# Reshaping an antibody against Regulator of G protein signaling 21

An aspartate on a loop of Regulator of G protein signaling 21 marks this binding site, offering its charged side chain to the heavy chain of an antibody Fv. Every structure and binding effect described here is computed rather than measured.

Target sequence: MPVKSTPTNAMAWSESMDTLLANQAGLDAFRTFLKSEFSEENVEFWLACEDYKKTESAEKIASKAMMIYSEFIQADAPKEINIDFSTRDLISRNISQPTLKCFDEAQRLIYSLMAKDSFPRFLKSEAYKKLVNSQQDGNHKRWLPFL

Starting antibody: VH: EVQLQQSGPELVKPGASVKMSCKASGYTFIKYNIHWVKQKPGQGLEWIGYIPPKKDSAKYNEKFKGKATLTSDKSSSTAYMELSSLTSEDSAVYYCARTRDNSYWGQGTLVTVSA VL: DIVMTQSPATLSVTPGDRVSLSCRASQSVINYLHWYRQKSHESPRLLIKYASTLASGIPSRFSGSGSGSDFTLSINSVEPEDVGVYYCQNNFPAQWTFGSGTKLEIK

Co-folded model of the target and the binder:
């Protein structure tokens, strides 16, 4: 098998974590890979923040913010994400009157962590190979870089 | 059963460093943070910080930055704390603890700083 | 920094007494307030978590109440084994802070 030396337009798209996360099959494969590395809280937090930003009512904003805080932000939370004290402290100071932006910096940090660390490893994993192979059938090929 | 077994007492000189251990057993080590707490003789409890073994990125009480260094070793299920530049103010019992779901504490490591 | 203020500092009681221990936080910690007991020469043991939830293996004579910044630990019938120092602890913003403790003694 010849070694690929130059990326194509499809190869350049394989580096977009946004495209993977927008597709349920891609997301499921990535979540499973993160579980094997004991880091699935990262994508779960990112998804919870995306859902939170779509919240319609002020009452639900407060309740959803507290759920995210207790699940991901609180020290020793069940799915505690790895963020510095200053980011956690800022969220904690704002959690009693949360805005739709209150998790934005933490979400950015976790996204960057996944993009720089987990996502490159995922693209080289057996999970990704299986995903690519399974997507050669029908319309699912459009979201993969090598369709 | 869950256990946190701490290393034995240390008698050390001012200016030296000491490294103590907290060996975990009876649970999946990387799933839980390990906290460290200082207690001077006859005094209350003071939180030092914690380390998430999964992330291996310690978090500290500001008072202990530069004094304490928290590490862990996944292969031996052991958390460590090193105290540097020891003074008599560092003489205390030091506990490790895991508190998510249930609370488990080590038996404590006595550090005595004496000329 | 959140300051945890416990009172009284010392409480001398007779077995069978009902006692209440107070803990006040300098600002709200919601319900992220926990109670520990430390017997002489032992490590601390969790009694109450999240203000009012009894920890596993703790006798039902212990109870906790309060929220926000004002919390109470109650023992409805003190037993001789309850001698020790009781600490409240919060972990709400991000870090742990302990109160100064209440020493419970038998007369």
């Amino acid at each position: 098998m010849p070694v690929k030396s130059t990326p194509t337009n499809a190869m350049a798209w394989s580096e977009s974590m946004d495209t993977l996360l927008a597709n349920q099959a891609g997301l499921d494969a990535f979540r499973t890979f993160l579980k094997s590395e004991f880091s699935e809280e990262n994508v779960e937090f990112w998804l919870a923040c995306e859902d939170y930003k779509k919240t319609e009512s002020a009452e639900k904003i407060a309740s959803k913010a507290m759920m995210i805080y207790s699940e991901f932000i609180q020290a020793d939370a069940p799915k505690e994400i790895n963020i510095d004290f200053s980011t956690r402290d800022l969220i904690s100071r704002n959690i009693s009157q949360p805005t739709l932006k209150c998790f934005d910096e933490a979400q950015r940090l976790i996204y960057s962590l996944m993009a720089k660390d987990s996502f490159p490893r995922f693209l080289k994993s057996e999970a990704y190979k299986k995903l690519v192979n399974s997507q050669q059938d029908g319309n699912h090929k459009r979201w993969l870089p090598f369709l | 059963e869950v256990q946190l077994q701490q290393s034995g007492p240390e008698l050390v000189k001012p200016g030296a460093s000491v490294k103590m251990s907290c060996k975990a057993s009876g649970y999946t080590f990387i799933k839980y943070n390990i906290h460290w707490v200082k207690q001077k003789p006859g005094q209350g409890l003071e939180w030092i910080g914690y380390i998430p073994p999964k992330k291996d990125s310690a978090k500290y009480n500001e008072k202990f930055k530069g004094k304490a260094t928290l590490t862990s070793d996944k292969s031996s299920s052991t958390a460590y704390m090193e105290l540097s530049s020891l003074t008599s103010e560092d003489s205390a019992v030091y506990y490790c603890a895991r508190t998510r779901d249930n609370s488990y504490w080590g038996q404590g490591t006595l550090v005595t700083v004496s000329a | 920094d959140i300051v945890m203020t416990q009172s009284p500092a010392t409480l001398s009681v007779t077995p069978g007494d009902r006692v209440s221990l107070s803990c006040r936080a300098s600002q709200s910690v919601i319900n992220y307030l926990h109670w520990y007991r430390q017997k002489s020469h032992e490590s601390p043991r969790l009694l109450i978590k999240y203000a009012s939830t009894l920890a596993s293996g703790i006798p039902s004579r212990f109870s906790g109440s309060g929220s926000g910044s004002d919390f109470t630990l109650s023992i409805n019938s003190v037993e001789p084994e309850d001698v020790g120092v009781y600490y409240c602890q919060n972990n709400f913003p991000a870090q742990w802070t302990f109160g100064s403790g209440t020493k419970l003694e038998i007369k």

The prefixes H: and L: mark heavy and light chain residues, numbered sequentially along each chain, and target residues have no prefix. The aspartate, D76, initially accepts hydrogen bonds from H:N33 and H:H35, while the light chain rests against M66, Y69, S92 and I95 on the target's helices. Each round starts from the best design so far and is compared with it.

## Round 1: L:F92->R

What happens when arginine replaces this CDR-L3 phenylalanine? Predicted affinity falls sharply. L:F92 lies against Y69 and I95, and with arginine the antibody cannot be placed reliably. Trading a nonpolar ring for a charge may remove support that this version of the loop needs. The starting design stays.

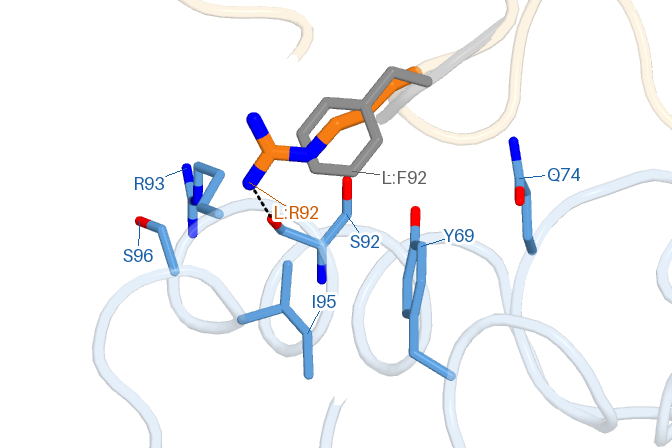
L:F92->R near Y69, S92 and I95, with the old side chain gray, the new one orange and target residues blue. The close-ups each come from a single predicted structure, whose polar contacts are dashed; a bond that most other predictions lack is treated as absent in the text.

## Round 2: H:S57->L

How does leucine fare at this CDR-H2 position? The swap is predicted to diminish binding. The serine has no consistent partner, and leucine only grazes N82. Meanwhile H:K59 leaves F85, and L:I30 and L:Y32 leave M66, suggesting that the nonpolar bulk disturbs the wider fit. Serine remains.

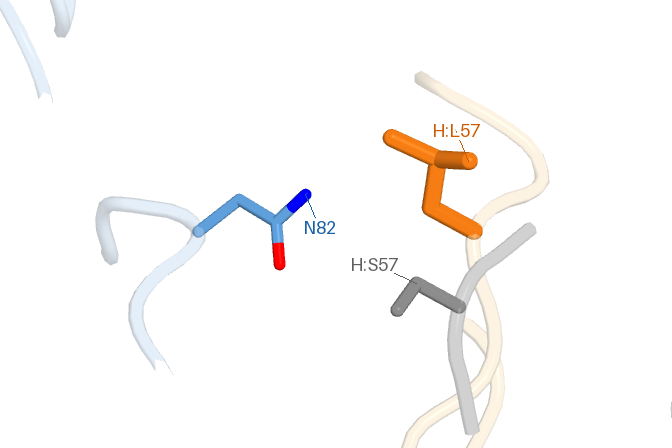
H:S57->L beside target residue N82.

## Round 3: H:N33->T

What does threonine do in place of this CDR-H1 asparagine? The modelled interaction gets weaker. H:N33 hydrogen-bonds to D76 and E80, whereas threonine hardly reaches either. The bond from H:H35 to D76 also disappears, as does the contact of H:K59 with F85. Threonine is probably too short to serve these acids, and asparagine is kept.

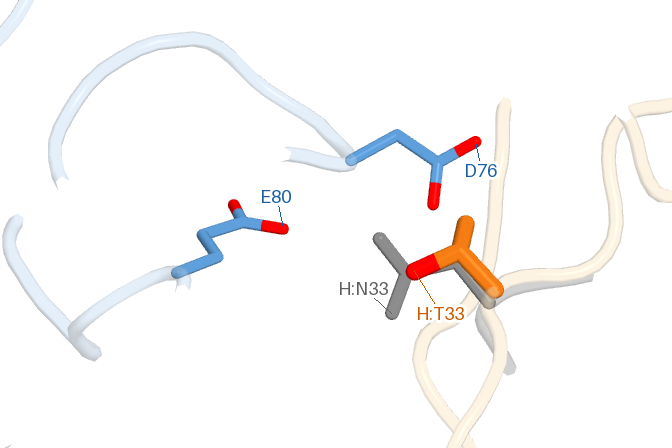
H:N33->T with target residues D76 and E80.

## Round 4: L:P93->F

What follows when a CDR-L3 proline becomes phenylalanine? Predicted affinity rises. Proline touches S92, and phenylalanine extends that contact to R93. The larger ring plausibly covers more of the helix, where the hydrocarbon stretch of an arginine can offer a packing surface. The swap is carried forward.

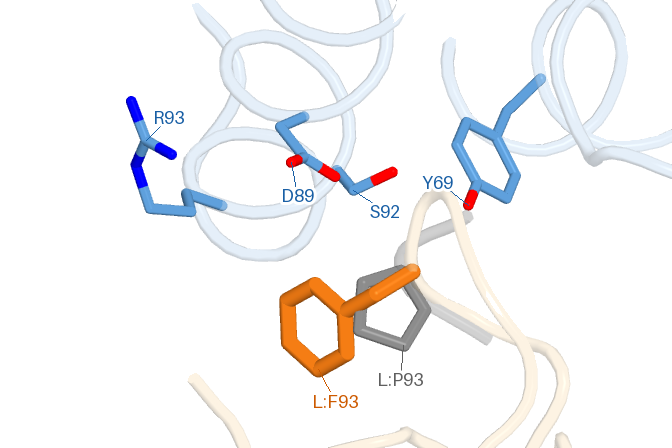
L:P93->F among target residues Y69, D89, S92 and R93.

## Round 5: H:S57->N

Does asparagine at H:57 make a difference? Predicted affinity is about the same. Serine now brushes N82, and asparagine turns this into a hydrogen bond, but H:N33 loses a bond to the backbone of A75. Gain and loss may cancel, and the swap is not kept.

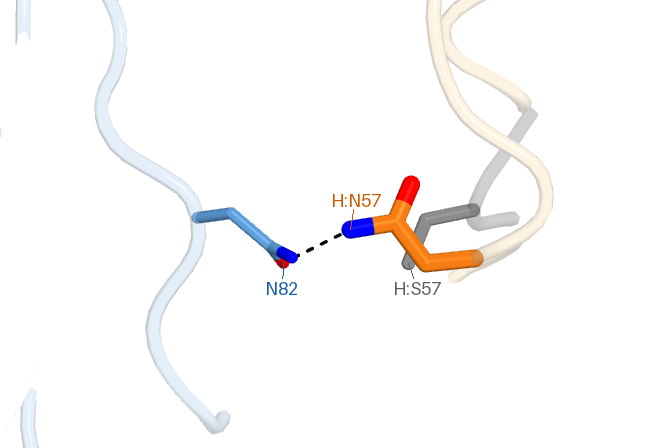
H:S57->N next to target residue N82.

## Round 6: H:Y50->W/L:F93->W

What if both aromatic residues become tryptophan? This design is expected to be a much weaker binder. Beforehand, H:Y50 sits against A75 and E80 and hydrogen-bonds to E80 and R88, while L:F93 covers S92 and R93. Afterwards, no dependable arrangement of the complex emerges. The larger rings may crowd the interface, though neither swap can be blamed alone. Both are dropped.

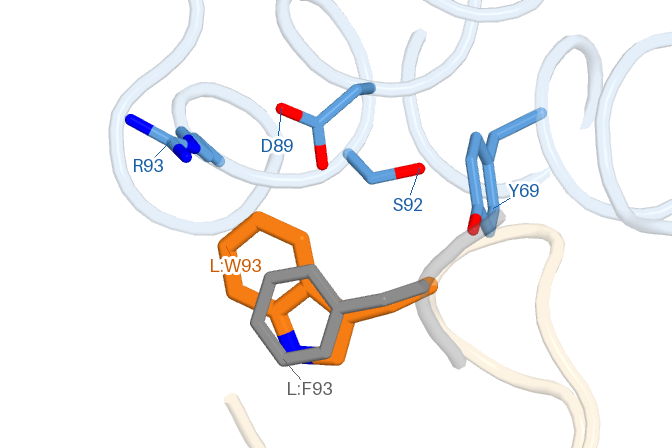
L:F93->W near target residues Y69, D89, S92 and R93.

## Round 7: H:T99->Q/L:Y32->E

How do glutamine in CDR-H3 and glutamate in CDR-L1 work together? The modelled interaction gets far weaker. In the best design so far, H:T99 hydrogen-bonds to D76, and L:Y32 nestles against M66, Y69 and Q74. The variant's placement is too uncertain to show new contacts. Lost aromatic packing or crowding near D76 could be responsible, and the pair is set aside.

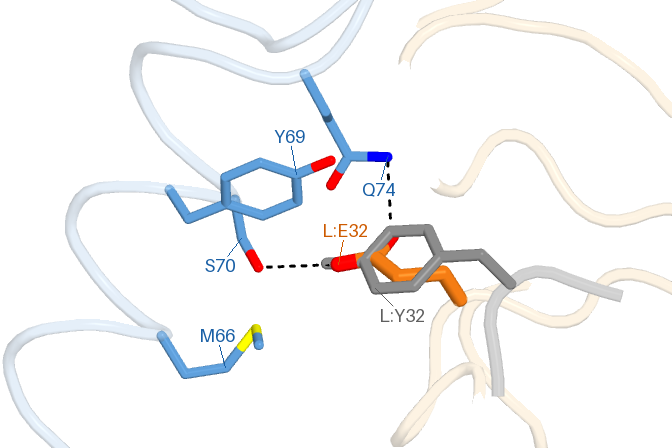
L:Y32->E with target residues M66, Y69, S70 and Q74.

## Round 8: H:T99->D

What does aspartate at H:99 do on its own? It is predicted to diminish binding greatly. Threonine's hydroxyl bonds to D76, but with aspartate the model finds no convincing way to seat the antibody. Repulsion between neighboring negative charges is a likely cause. Threonine stays.

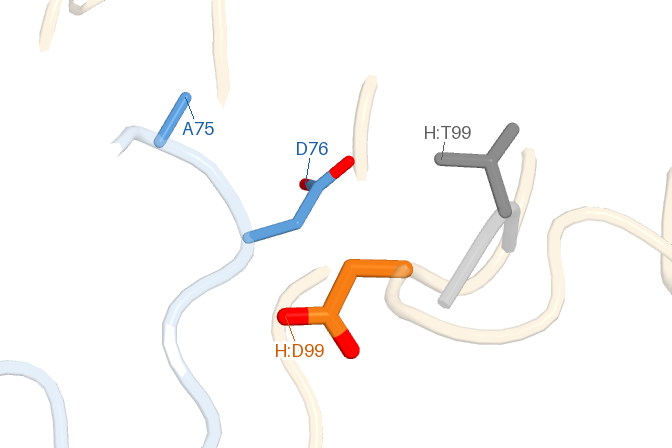
H:T99->D beside target residues A75 and D76.

## Round 9: H:S57->G

What if H:57 has no side chain at all? The modelled interaction is essentially unchanged. Serine's faint touch on N82 gives way to no regular contact, so its hydroxyl appears to contribute little. The design keeps serine.

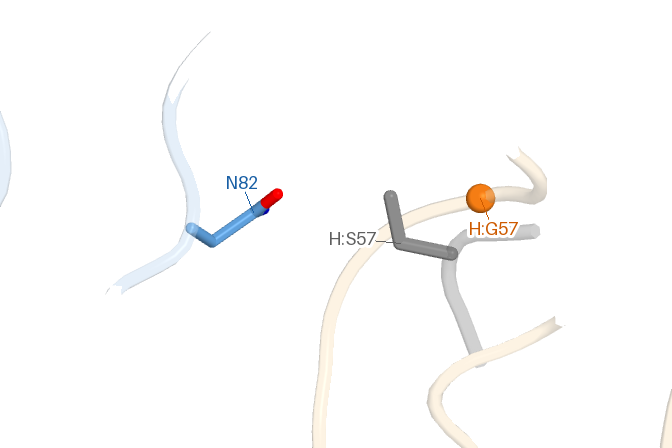
H:S57->G near target residue N82.

## Round 10: H:Y50->W/H:K55->E

How does CDR-H2 respond to a larger ring and a reversed charge? Predicted affinity falls. Tryptophan only skims E80 and R88, to which tyrosine hydrogen-bonds. At H:55, glutamate gives up lysine's salt bridge with E41 and bonds to N82, while H:K59 loses its own bond there. New packing elsewhere, on F38 and S70, apparently fails to compensate. Either swap could account for the loss, and neither is kept.

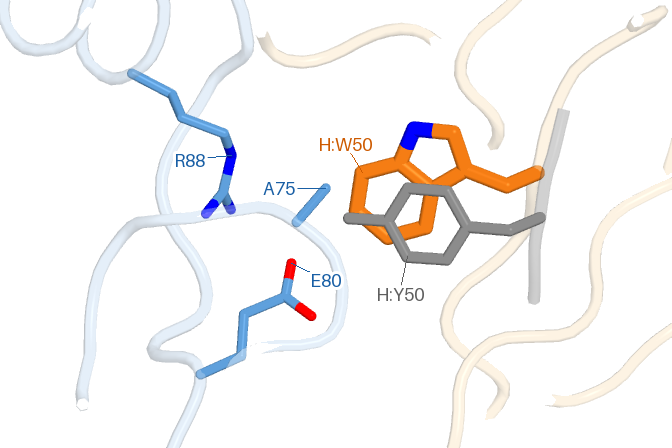
H:Y50->W with target residues A75, E80 and R88.

## Round 11: L:F92->R

How does arginine at L:92 fare with L:F93 beside it? This time it is predicted to boost binding. Phenylalanine's packing on Y69, S92 and I95 goes, but arginine keeps the backbone bond to Y69 and hydrogen-bonds to S96 and the backbone of S92. H:K31 also gains salt bridges with E40 and E41, although heavy chain bonds to A75, E80 and N82 are lost.

Only L:93 differs from round 1, so its ring may hold the loop in place while arginine finds polar partners. The swap is carried forward.

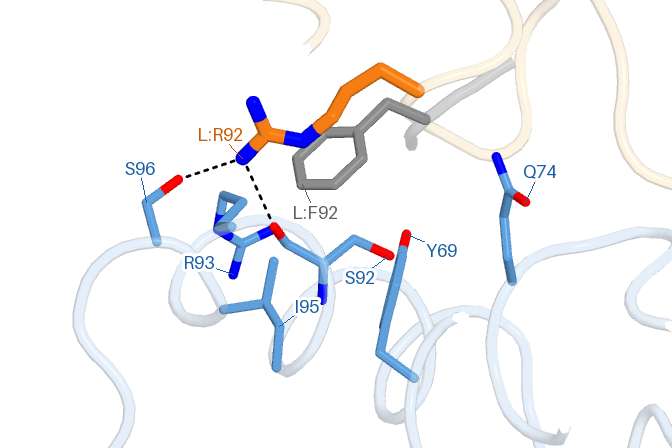
L:F92->R among target residues Y69, S92, I95 and S96.

## Round 12: H:P52->Q

What comes of exchanging this CDR-H2 proline for glutamine? The result is expected to be a far weaker binder. Proline rests against F85, whereas glutamine makes only glancing contact with E80. H:Y50 and H:K55 lose F85 too, which suggests that the rigid proline organizes this patch in the current fit. Proline is retained.

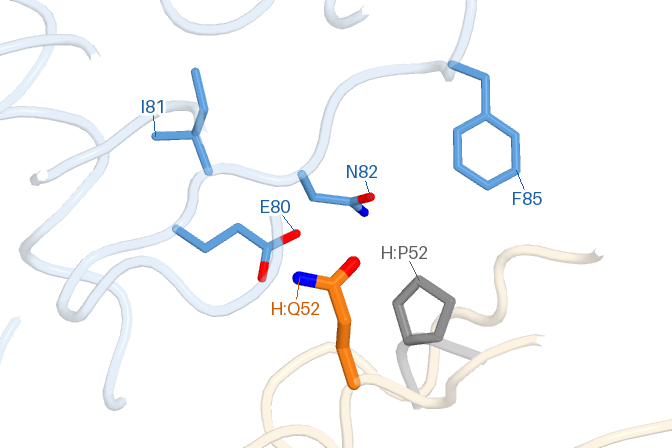
H:P52->Q near target residues E80, I81, N82 and F85.

## Round 13: H:T99->L

What is the effect of a nonpolar side chain at H:99? Predicted affinity holds roughly level. Leucine gives up the hydrogen bond to D76 and scarcely touches it, and the antibody shifts on the target. H:Y50 engages E80 and H:K54 meets F38, while H:T28 leaves F38 and H:K31 loses its salt bridges. The exchange seems even, and the swap is not adopted in this round.

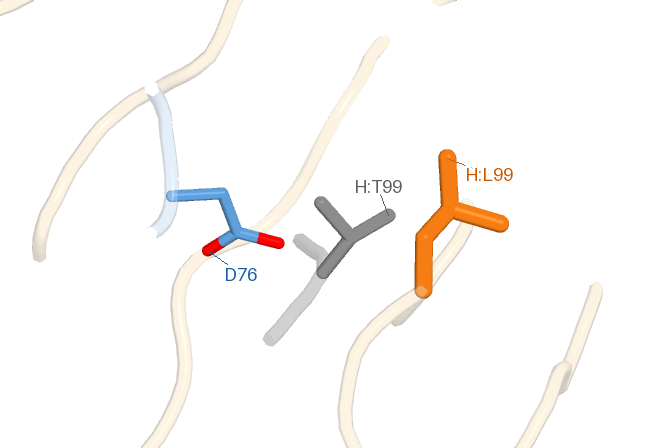
H:T99->L beside target residue D76.

## Round 14: H:T99->L/L:R92->L

What happens with leucine at both H:99 and L:92? The modelled interaction gets stronger. L:L92 lacks arginine's bonds to S92 and S96, but packs against Y69 and preserves the backbone bond to it. H:L99 again only grazes D76, and the antibody moves, gaining the same contacts through H:Y50 and H:K54. H:T28 and H:I30 leave F38, and H:K31 parts from E40.

Since H:T99->L alone is neutral, the gain appears to need L:L92, though it may depend on the two leucines together. Both are carried forward.

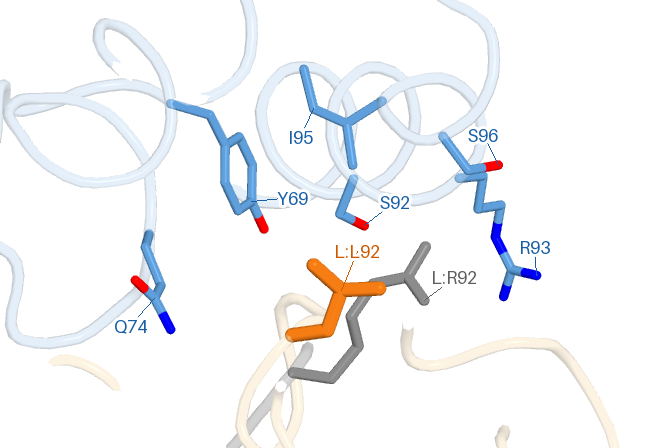
L:R92->L with target residues Y69, S92, I95 and S96.

## Round 15: H:P52->Q

How does glutamine at H:52 behave in this shifted complex? Predicted affinity stays about where it is. Proline no longer has a lasting contact with the target, and glutamine just brushes E80. Unlike in round 12, this position has no F85 packing to lose, which probably explains the tolerance. The swap is not kept.

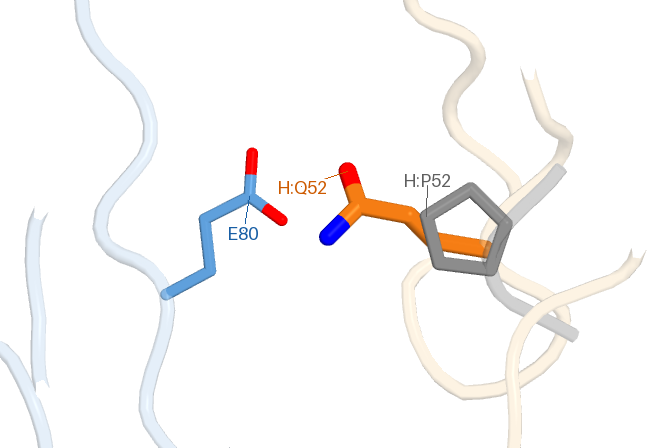
H:P52->Q next to target residue E80.

## The resulting design

The best design overall comes from round 14 and carries H:T99->L/L:F92->L/L:P93->F. It is expected to be a much stronger binder than the starting antibody, and its interface is modelled with confidence.

Final antibody: VH: EVQLQQSGPELVKPGASVKMSCKASGYTFIKYNIHWVKQKPGQGLEWIGYIPPKKDSAKYNEKFKGKATLTSDKSSSTAYMELSSLTSEDSAVYYCARLRDNSYWGQGTLVTVSA VL: DIVMTQSPATLSVTPGDRVSLSCRASQSVINYLHWYRQKSHESPRLLIKYASTLASGIPSRFSGSGSGSDFTLSINSVEPEDVGVYYCQNNLFAQWTFGSGTKLEIK

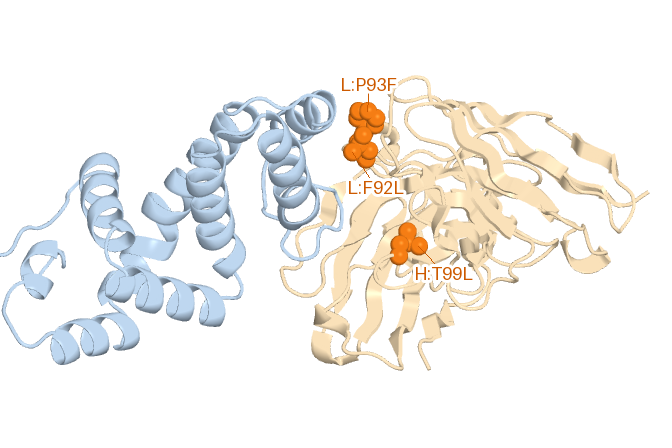
The whole final complex, with the target pale blue, the antibody pale orange and side chains that differ from the start as orange spheres.

## What this target wants from a binder

The predictions favor hydrogen-bond donors facing the acidic loop: H:N33 and H:H35 at D76, and H:Y50 at E80. A positive H:K55 complements E41. Along the helices they favor nonpolar packing, with phenylalanine at L:93 against S92 and R93, leucine at L:92 against Y69 (alongside leucine at H:99), and the ring of L:Y32 against M66.

They disfavor a negative charge at H:99, the shorter threonine at H:33 and leucine at H:57, where glycine, serine and asparagine are comparable. Tryptophan at H:50 or L:93, glutamate at H:55 or L:32, and glutamine at H:99 are suspect, but appear only in paired swaps. Other preferences depend on context: arginine at L:92 helps predicted binding only once L:F93 is present, and proline at H:52 seems to matter when it lies against F85.